# Nanobody Substitutions at the Interface with a DUF6497 Family Protein

Target, a DUF6497 family protein from unclassified Ruegeria: MFSALCSPGLAQSDAPLPVPSGQPVHLDDVLLDNNPGELWVRFRFIAPRIGGTVGRITYDVASKDMEHLCQILAVPYVAEHELQPARVVISLSDRPLEFGDVAPDATQFFEAYRLEQSRCIWEGL
Starting nanobody, which serves as the first baseline: QVQLVESGGGSVQPGESLRLSCQASGRSISNFAMAWYRQAPGKQRELVARIMDTLITNYGDSAWGRFTISRDNTRNTVYLQMTSLNVEDTAVYYCNGFALRLDPDVSDGIYWGRGTQVTVSS

Modelled complex:
Amino acid sequence: MFSALCSPGLAQSDAPLPVPSGQPVHLDDVLLDNNPGELWVRFRFIAPRIGGTVGRITYDVASKDMEHLCQILAVPYVAEHELQPARVVISLSDRPLEFGDVAPDATQFFEAYRLEQSRCIWEGL
Amino acid sequence: QVQLVESGGGSVQPGESLRLSCQASGRSISNFAMAWYRQAPGKQRELVARIMDTLITNYGDSAWGRFTISRDNTRNTVYLQMTSLNVEDTAVYYCNGFALRLDPDVSDGIYWGRGTQVTVSS
């Protein structure tokens, strides 16, 4: 039985996901942002070590982790749920945040990708 | 359609400061993540600074501790205050806007300015 919003796929659990930096990362939420004819899928992760100052995971290091997460998690997810997103957004936050929350002490990184032939193409180019 | 126009670039000496501005038109930036990227000759474009609609900021490694991004949604403007400039900061600086939510009136959701040149030389 398939239900797009109820499918357990890759779990929104505390299980850590391996990333190139070795930092702890887990999936917090997957949001589908729809309008007629266009879909964005947002994969929201918690990565506590991007916060703070001393010994923090910097943006340049984390950008490689986000690309990896797009490739190993987002690509299989959209294929499994038969989604055709125009854009995939990968975000990291040092703590749980609701989408749109004002939290000036929080750290949040994100990057956007398009999918071509099951590959994540960075949209900063 | 959103248009981004950078200003404030120029030539300065090492150790000096410079303030870049990015004027947006066509649509309010209140729901956009706004950013500055730069590209030096022979290098790939890199993030300098980003400021979210929620005012969360992040900085690329080369800018951390020296640059400050800010936004004024009522003027539809984004700023980059650069201090302690050195020759490695020589680049074209680009304003970038990323629509944080899908909007039927915003077809692409990613917008770039034409860039402003910053040159740091003695």

None of the binders described here has been made or assayed; their structures and their effects on binding are computed predictions. Residues are numbered sequentially along each chain shown.

## CDR2 and CDR3 across the target surface

The first candidate carries the substitutions I56R, N58Y and L102F. Its grip on the target is predicted to loosen greatly, and the baseline stands. In the baseline, binder I56 in CDR2 rests against target A103, A106 and Q108. Its neighbor N58 lies against target Y59 and F109 and hydrogen-bonds to the backbone of Q108. In CDR3, L102 covers target D33, N34, N35, E38 and W40. The model finds no reliable placement for the variant, so its new contacts cannot be read. A charged arginine in place of I56 may suit that largely nonpolar spot poorly, but the three effects cannot be separated.

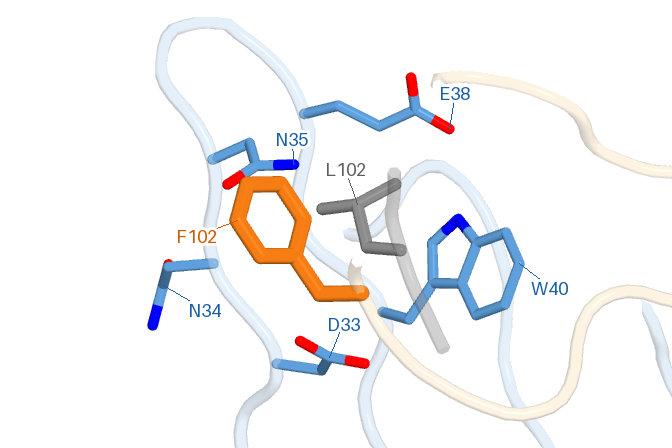
Close-up of L102F, the variant laid onto the earlier design's pose, with target residues D33, N34, N35, E38 and W40; the old side chain is gray, the new one orange and the target blue. Here and below, any dashes link polar atoms that lie close in one sampled model; the discussion ignores those that don't recur across predictions.

The next candidate combines R50A, L100V and D108N. The predicted consequence for complex formation with the target is a large loss, so none of the three is kept. Binder R50, in CDR2, hydrogen-bonds to target Y59 and to the backbone of F110, and also lies against F110. In CDR3, the backbone of L100 hydrogen-bonds to target R42, while D108 forms a salt bridge with R87 as well as a backbone hydrogen bond to it. Again no dependable placement emerges. Alanine cannot replace arginine's charge or hydrogen bonds, which may contribute to the loss.

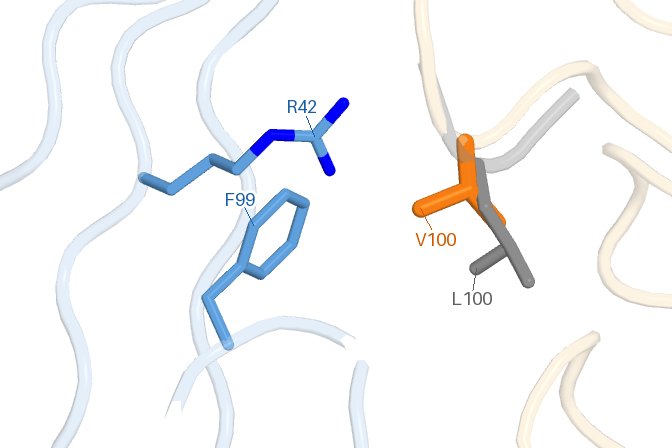
Close-up of L100V with target residues R42 and F99.

## The far end of CDR3 and its flanks

S107V and I110Q come next, both in CDR3. The model suggests that this pair leaves affinity for the target about where it was, and the baseline is retained. Residue 107 only grazes target E38, before and after. I110 starts out against target R87 and E123; glutamine gives up that packing and hydrogen-bonds to E123 instead. One kind of contact may simply offset the other.

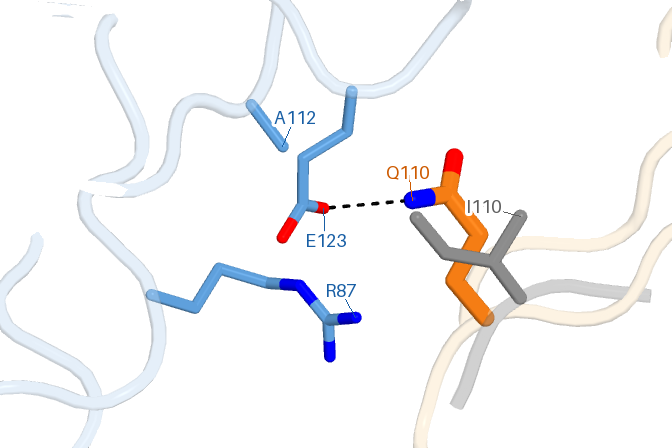
Close-up of I110Q with target residues R87, A112 and E123.

Another candidate brings together Y59K, F98V and L100I. Its predicted grip on the target loosens greatly, and the baseline does not change. Binder Y59, in CDR2, makes only slight contact with target Y59. F98 is more deeply engaged, lying against target R87, V89, F110 and A112, and the backbone of L100 hydrogen-bonds to R42. The variant's placement is too uncertain to show what replaces these contacts. Valine is smaller than phenylalanine and has no aromatic ring, so it may fill the site around F98 less well; the other two substitutions could matter too.

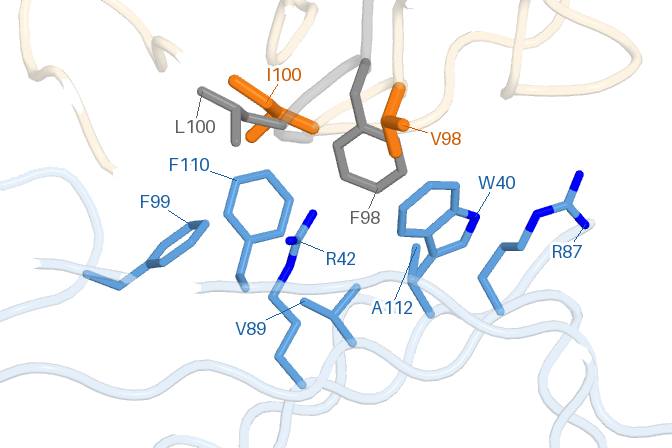
Close-up of F98V and L100I with target residues W40, R42, R87, V89, F99, F110 and A112.

L102H, P104F and D108Y are then tried together in CDR3. For complex formation with the target, the predicted consequence is essentially no difference, and the baseline remains. H102 keeps only a light touch on target N35, losing most of L102's broad contact, and F104 settles against nothing. Y108 gives up the interactions with R87, but hydrogen-bonds to target D33 and lies against D33, N35 and W40. This aromatic side chain may make up for much of what leucine provided, leaving the total nearly unchanged.

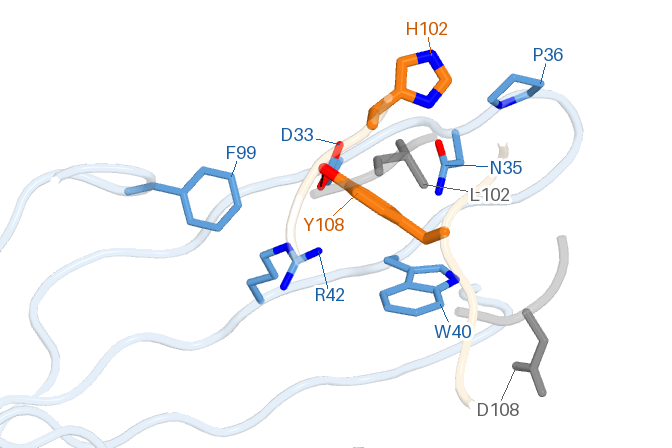
Close-up of L102H and D108Y, the old binder laid onto the new pose, with target residues D33, N35, P36, W40, R42 and F99.

## CDR1 and position 108

The following candidate carries S30R and M34V in CDR1 and D108E in CDR3. The model suggests that this set leaves affinity for the target higher than before, and all three substitutions enter the baseline. Neither CDR1 position has a lasting target contact before or after. E108 loses both the salt bridge and the backbone hydrogen bond that D108 made with target R87. Elsewhere, binder I110 now also reaches W40, while F98 moves off R87 and L102 off N34. These contacts do not explain the gain, and it cannot be assigned to any one substitution.

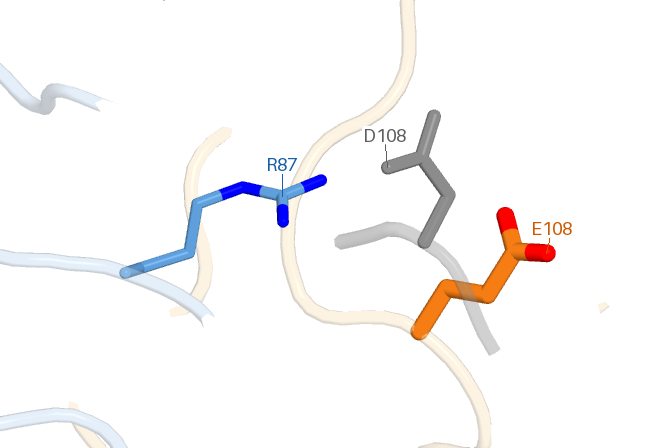
Close-up of D108E with target residue R87.

## CDR2 beside target Y59 and F110

N58D in CDR2 is paired with G109K in CDR3. The grip of this variant on the target is predicted to loosen greatly, and the baseline holds. D58 still lies against target Y59 and F109 but no longer hydrogen-bonds to the backbone of Q108. K109, where glycine only brushed W40, forms a salt bridge with target D33 and rests against W40. Losing the neutral amide of N58 may cost more than the new lysine contacts return, although the pair leaves this unproven.

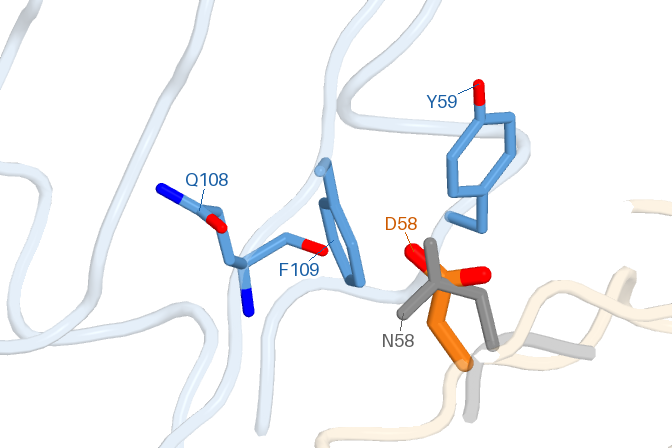
Close-up of N58D with target residues Y59, Q108 and F109.

R50Y is tested alone. Its predicted consequence for complex formation with the target is a large loss, and R50 stays. In the current baseline, this arginine forms a salt bridge with target E111 in addition to its contacts with Y59 and F110. Y50 lies against target Y59 and L125 and hydrogen-bonds to the backbone of Q108 and F109, but the contacts with F110 and E111 disappear. Uncharged tyrosine cannot form a salt bridge with E111, a likely reason for the drop.

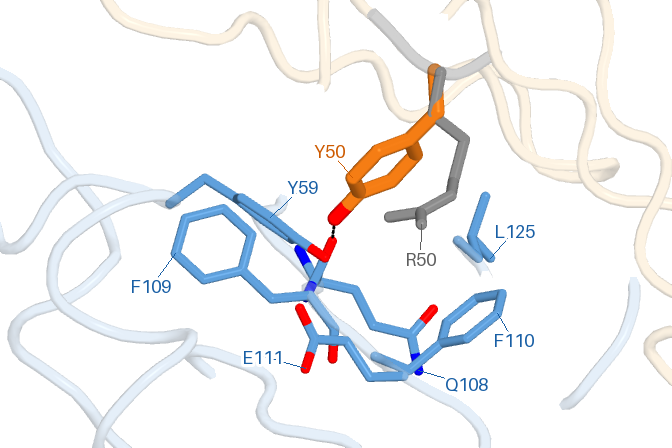
Close-up of R50Y with target residues Y59, Q108, F109, F110, E111 and L125.

## Positions 98 and 50

F98L and P104Y change CDR3 together. The model suggests that they leave affinity for the target lower than before, so neither is adopted. F98 now sits against target W40, V89, F110 and A112; L98 keeps only W40 and F110. At position 104, proline's light touch on target N35 vanishes with tyrosine. Leucine's lack of an aromatic ring may weaken the fit at 98, but P104Y could share the blame.

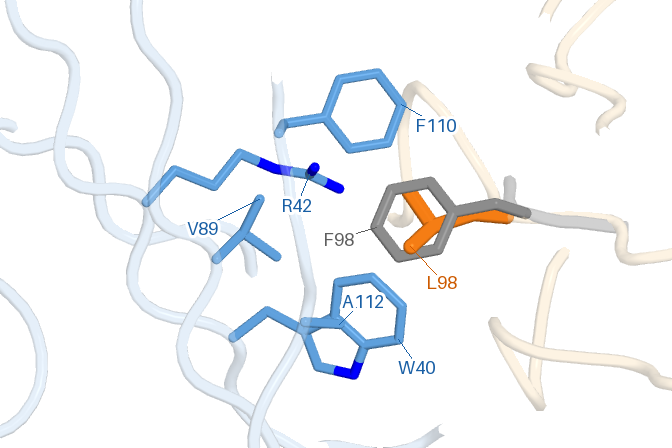
Close-up of F98L with target residues W40, R42, V89, F110 and A112.

R50A now appears by itself. The predicted grip on the target loosens greatly, and the baseline keeps its arginine. The model cannot place this variant reliably, so no replacement contacts can be described. What alanine lacks is clear: it has neither the charge to pair with target E111 nor a side chain able to hydrogen-bond to Y59 and the backbone of F110. The loss of those interactions probably accounts for much of the result.

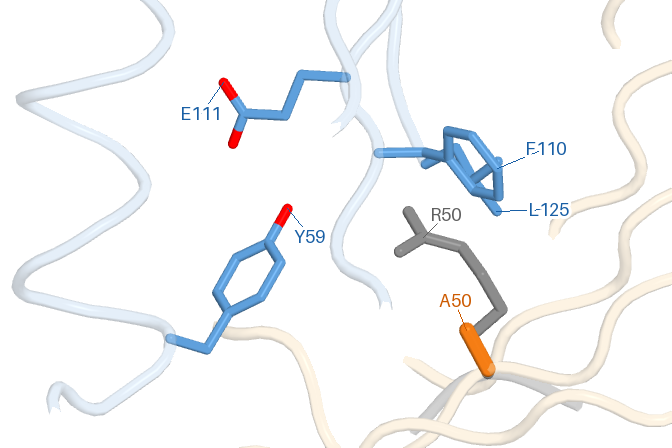
Close-up of R50A with target residues Y59, F110, E111 and L125.

## CDR3 near R42 and CDR2 near G100

L100Q and D105S are introduced together in CDR3. Their predicted consequence for complex formation with the target is a gain, and both join the baseline. Q100 makes light contact with target R42, F99 and F110, but the earlier backbone hydrogen bond to R42 is gone. Residue 105 has no lasting contact in either form. Binder D61 gains a hydrogen bond to the backbone of target D60. The contacts give no clear reason for the improvement, nor do they show which substitution matters.

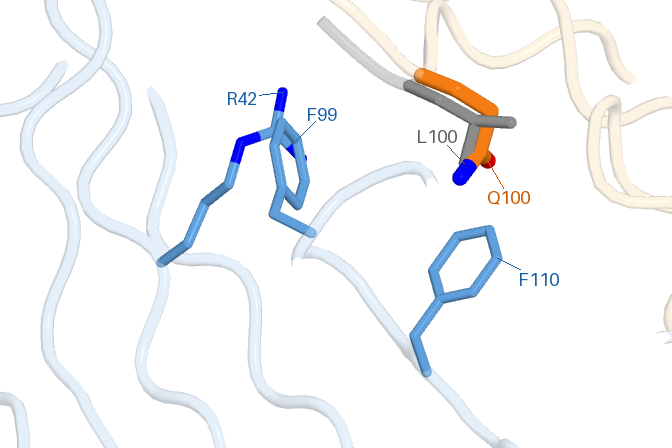
Close-up of L100Q with target residues R42, F99 and F110.

T54Y, a single substitution in CDR2, follows. The model suggests that it leaves affinity for the target far lower than before, and T54 is retained. Threonine lies against target G100, D101 and V102; tyrosine holds on to V102 alone. Binder I56 and E108 pick up some packing, but D61 loses its hydrogen bond to the backbone of D60, and V106 loses its backbone hydrogen bond to N35. Tyrosine is probably too bulky for the space that threonine occupies.

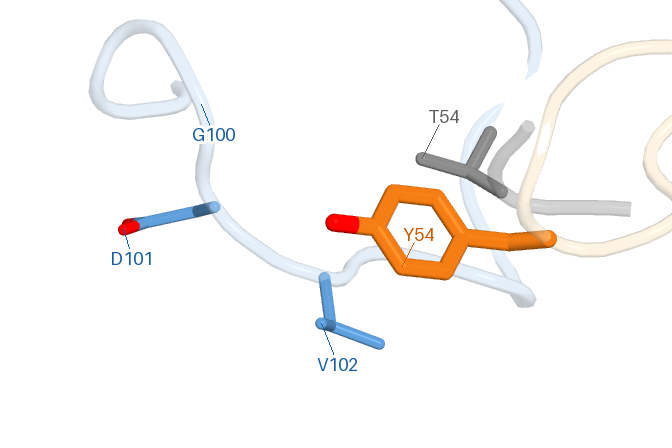
Close-up of T54Y, the old binder laid onto the new pose, with target residues G100, D101 and V102.

R50Y returns with M52L and F98I. The predicted grip of this variant on the target loosens greatly, leaving the baseline as it was. Y50 again gives up target F110 and E111, this time lying against Y59, F109 and L125. L52 keeps F110 but drops Q108. I98 retains W40 and turns toward G124 and L125, away from V89, F110 and A112. Loss of the charge at position 50 is a likely contributor, since R50Y alone also fares far worse; the shares of M52L and F98I remain unknown.

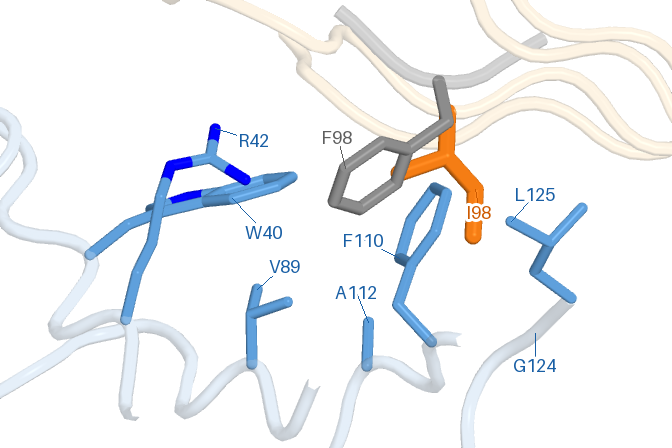
Close-up of F98I with target residues W40, R42, V89, F110, A112, G124 and L125.

## CDR3 beside W40

A99P is a lone substitution in CDR3. Its predicted consequence for complex formation with the target is a gain, and P99 enters the baseline. Alanine only skims target W40 and R42, whereas proline rests firmly against W40. A backbone hydrogen bond to target N35 also passes from binder V106 to E108. Proline's larger nonpolar surface probably suits the aromatic face of W40 better than alanine's small methyl group.

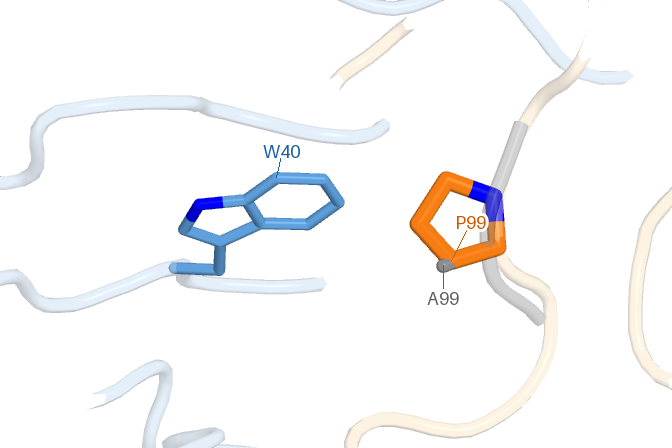
Close-up of A99P with target residue W40.

P99D is then combined with P104I. The model suggests that this pair leaves affinity for the target far lower than before, and both prolines stay. D99 has no lasting contact, so the packing on W40 is lost. I104 merely skims target D33, N35 and P36. Nearby, binder L102 also comes away from N35 and W40. A charged aspartate is a poor substitute for nonpolar proline beside W40, which may explain part of the drop.

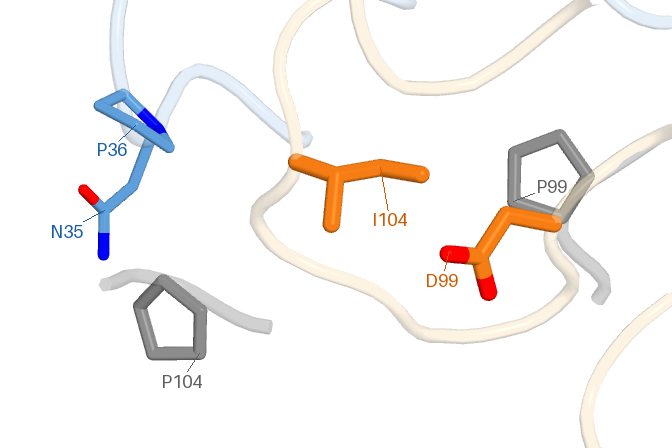
Close-up of P104I and P99D, the old binder laid onto the new pose, with target residues N35 and P36.

F98W, R101S and L102F form the next candidate. Its predicted grip on the target loosens greatly, and the baseline is unchanged. W98 stays against target W40, F110 and A112 and adds E111, but leaves V89. S101 loses arginine's slight contact with F99 and G100, and F102 keeps D33 and N35 but not W40. Tryptophan's extra bulk may disturb the fit at 98, though the combination does not isolate it.

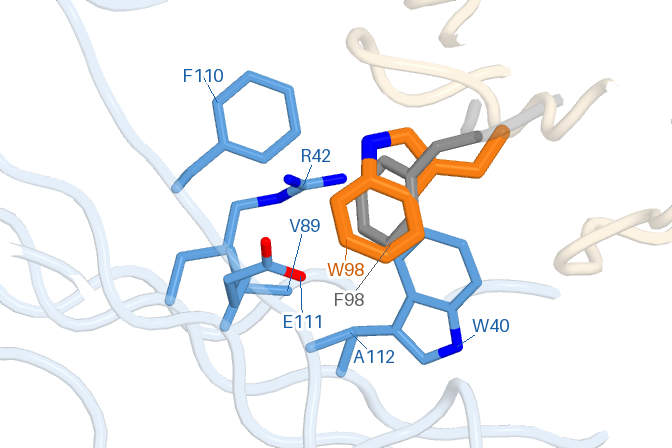
Close-up of F98W with target residues W40, R42, V89, F110, E111 and A112.

## CDR2 beside A103 and Q108

The last candidate joins I56F and Y59L in CDR2 with D103Y in CDR3. The predicted consequence for complex formation with the target is a loss, and none is carried forward. I56 rests against target A103 and Q108; F56 shifts to P104, D105, A106 and T107. Positions 59 and 103 keep their slight contacts. Meanwhile T54 leaves D101, and D61 loses contact with T58 and its hydrogen bond to the backbone of D60. The larger phenylalanine may displace its surroundings.

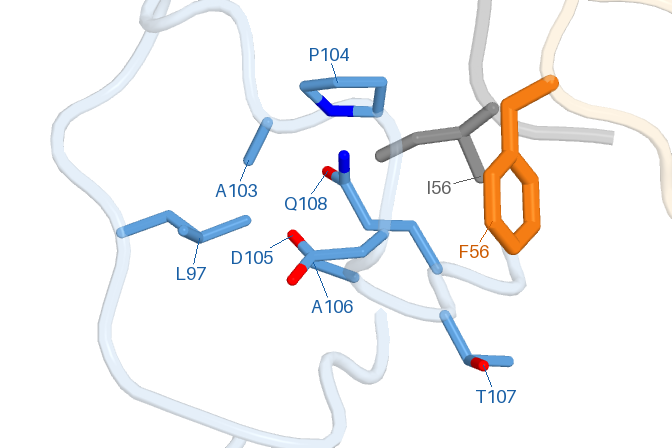
Close-up of I56F with target residues L97, A103, P104, D105, A106, T107 and Q108.

## The final design

The best design is therefore the baseline that gained A99P. It combines S30R, M34V, A99P, L100Q, D105S and D108E, and is predicted to bind far better than the starting nanobody.

Final sequence: QVQLVESGGGSVQPGESLRLSCQASGRSIRNFAVAWYRQAPGKQRELVARIMDTLITNYGDSAWGRFTISRDNTRNTVYLQMTSLNVEDTAVYYCNGFPQRLDPSVSEGIYWGRGTQVTVSS

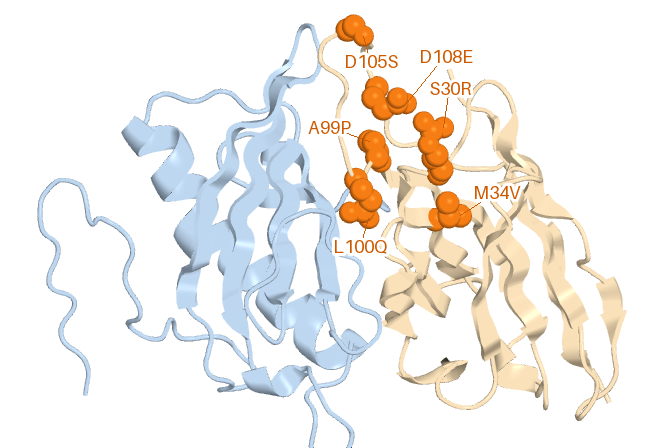
The whole final complex, with the target pale blue, the binder pale orange, and the side chains that differ from the start shown as orange spheres.

## What this target wants from a binder

The predictions most clearly favor arginine at binder position 50, where its charge and hydrogen bonds serve target E111, Y59 and the F110 backbone. Alanine and tyrosine each fare far worse there alone. They also favor a compact threonine at 54, beside G100, D101 and V102, and a nonpolar proline at 99, against W40.

Other lessons are less certain because substitutions came together. Phenylalanine is the safest choice at 98: valine, leucine, isoleucine and tryptophan all appear only in weaker candidates. Keeping N58 and I56 is likewise favored, but not proven. Leucine at 102 offers broad packing, yet a candidate with histidine there holds level when Y108 adds contacts of its own.

Some positions look more forgiving. Glutamine at 110 is tolerated alongside S107V, and the salt bridge from D108 to target R87 seems dispensable, since the design improves without it. Glutamine at 100 and the CDR1 changes belong to improved sets, but their separate contributions are unknown.

What to avoid, on these predictions, is removing the charge at 50 or adding bulk at 54. Placing an acid at 99 also looks unwise, with the caveat that it was tried only alongside P104I.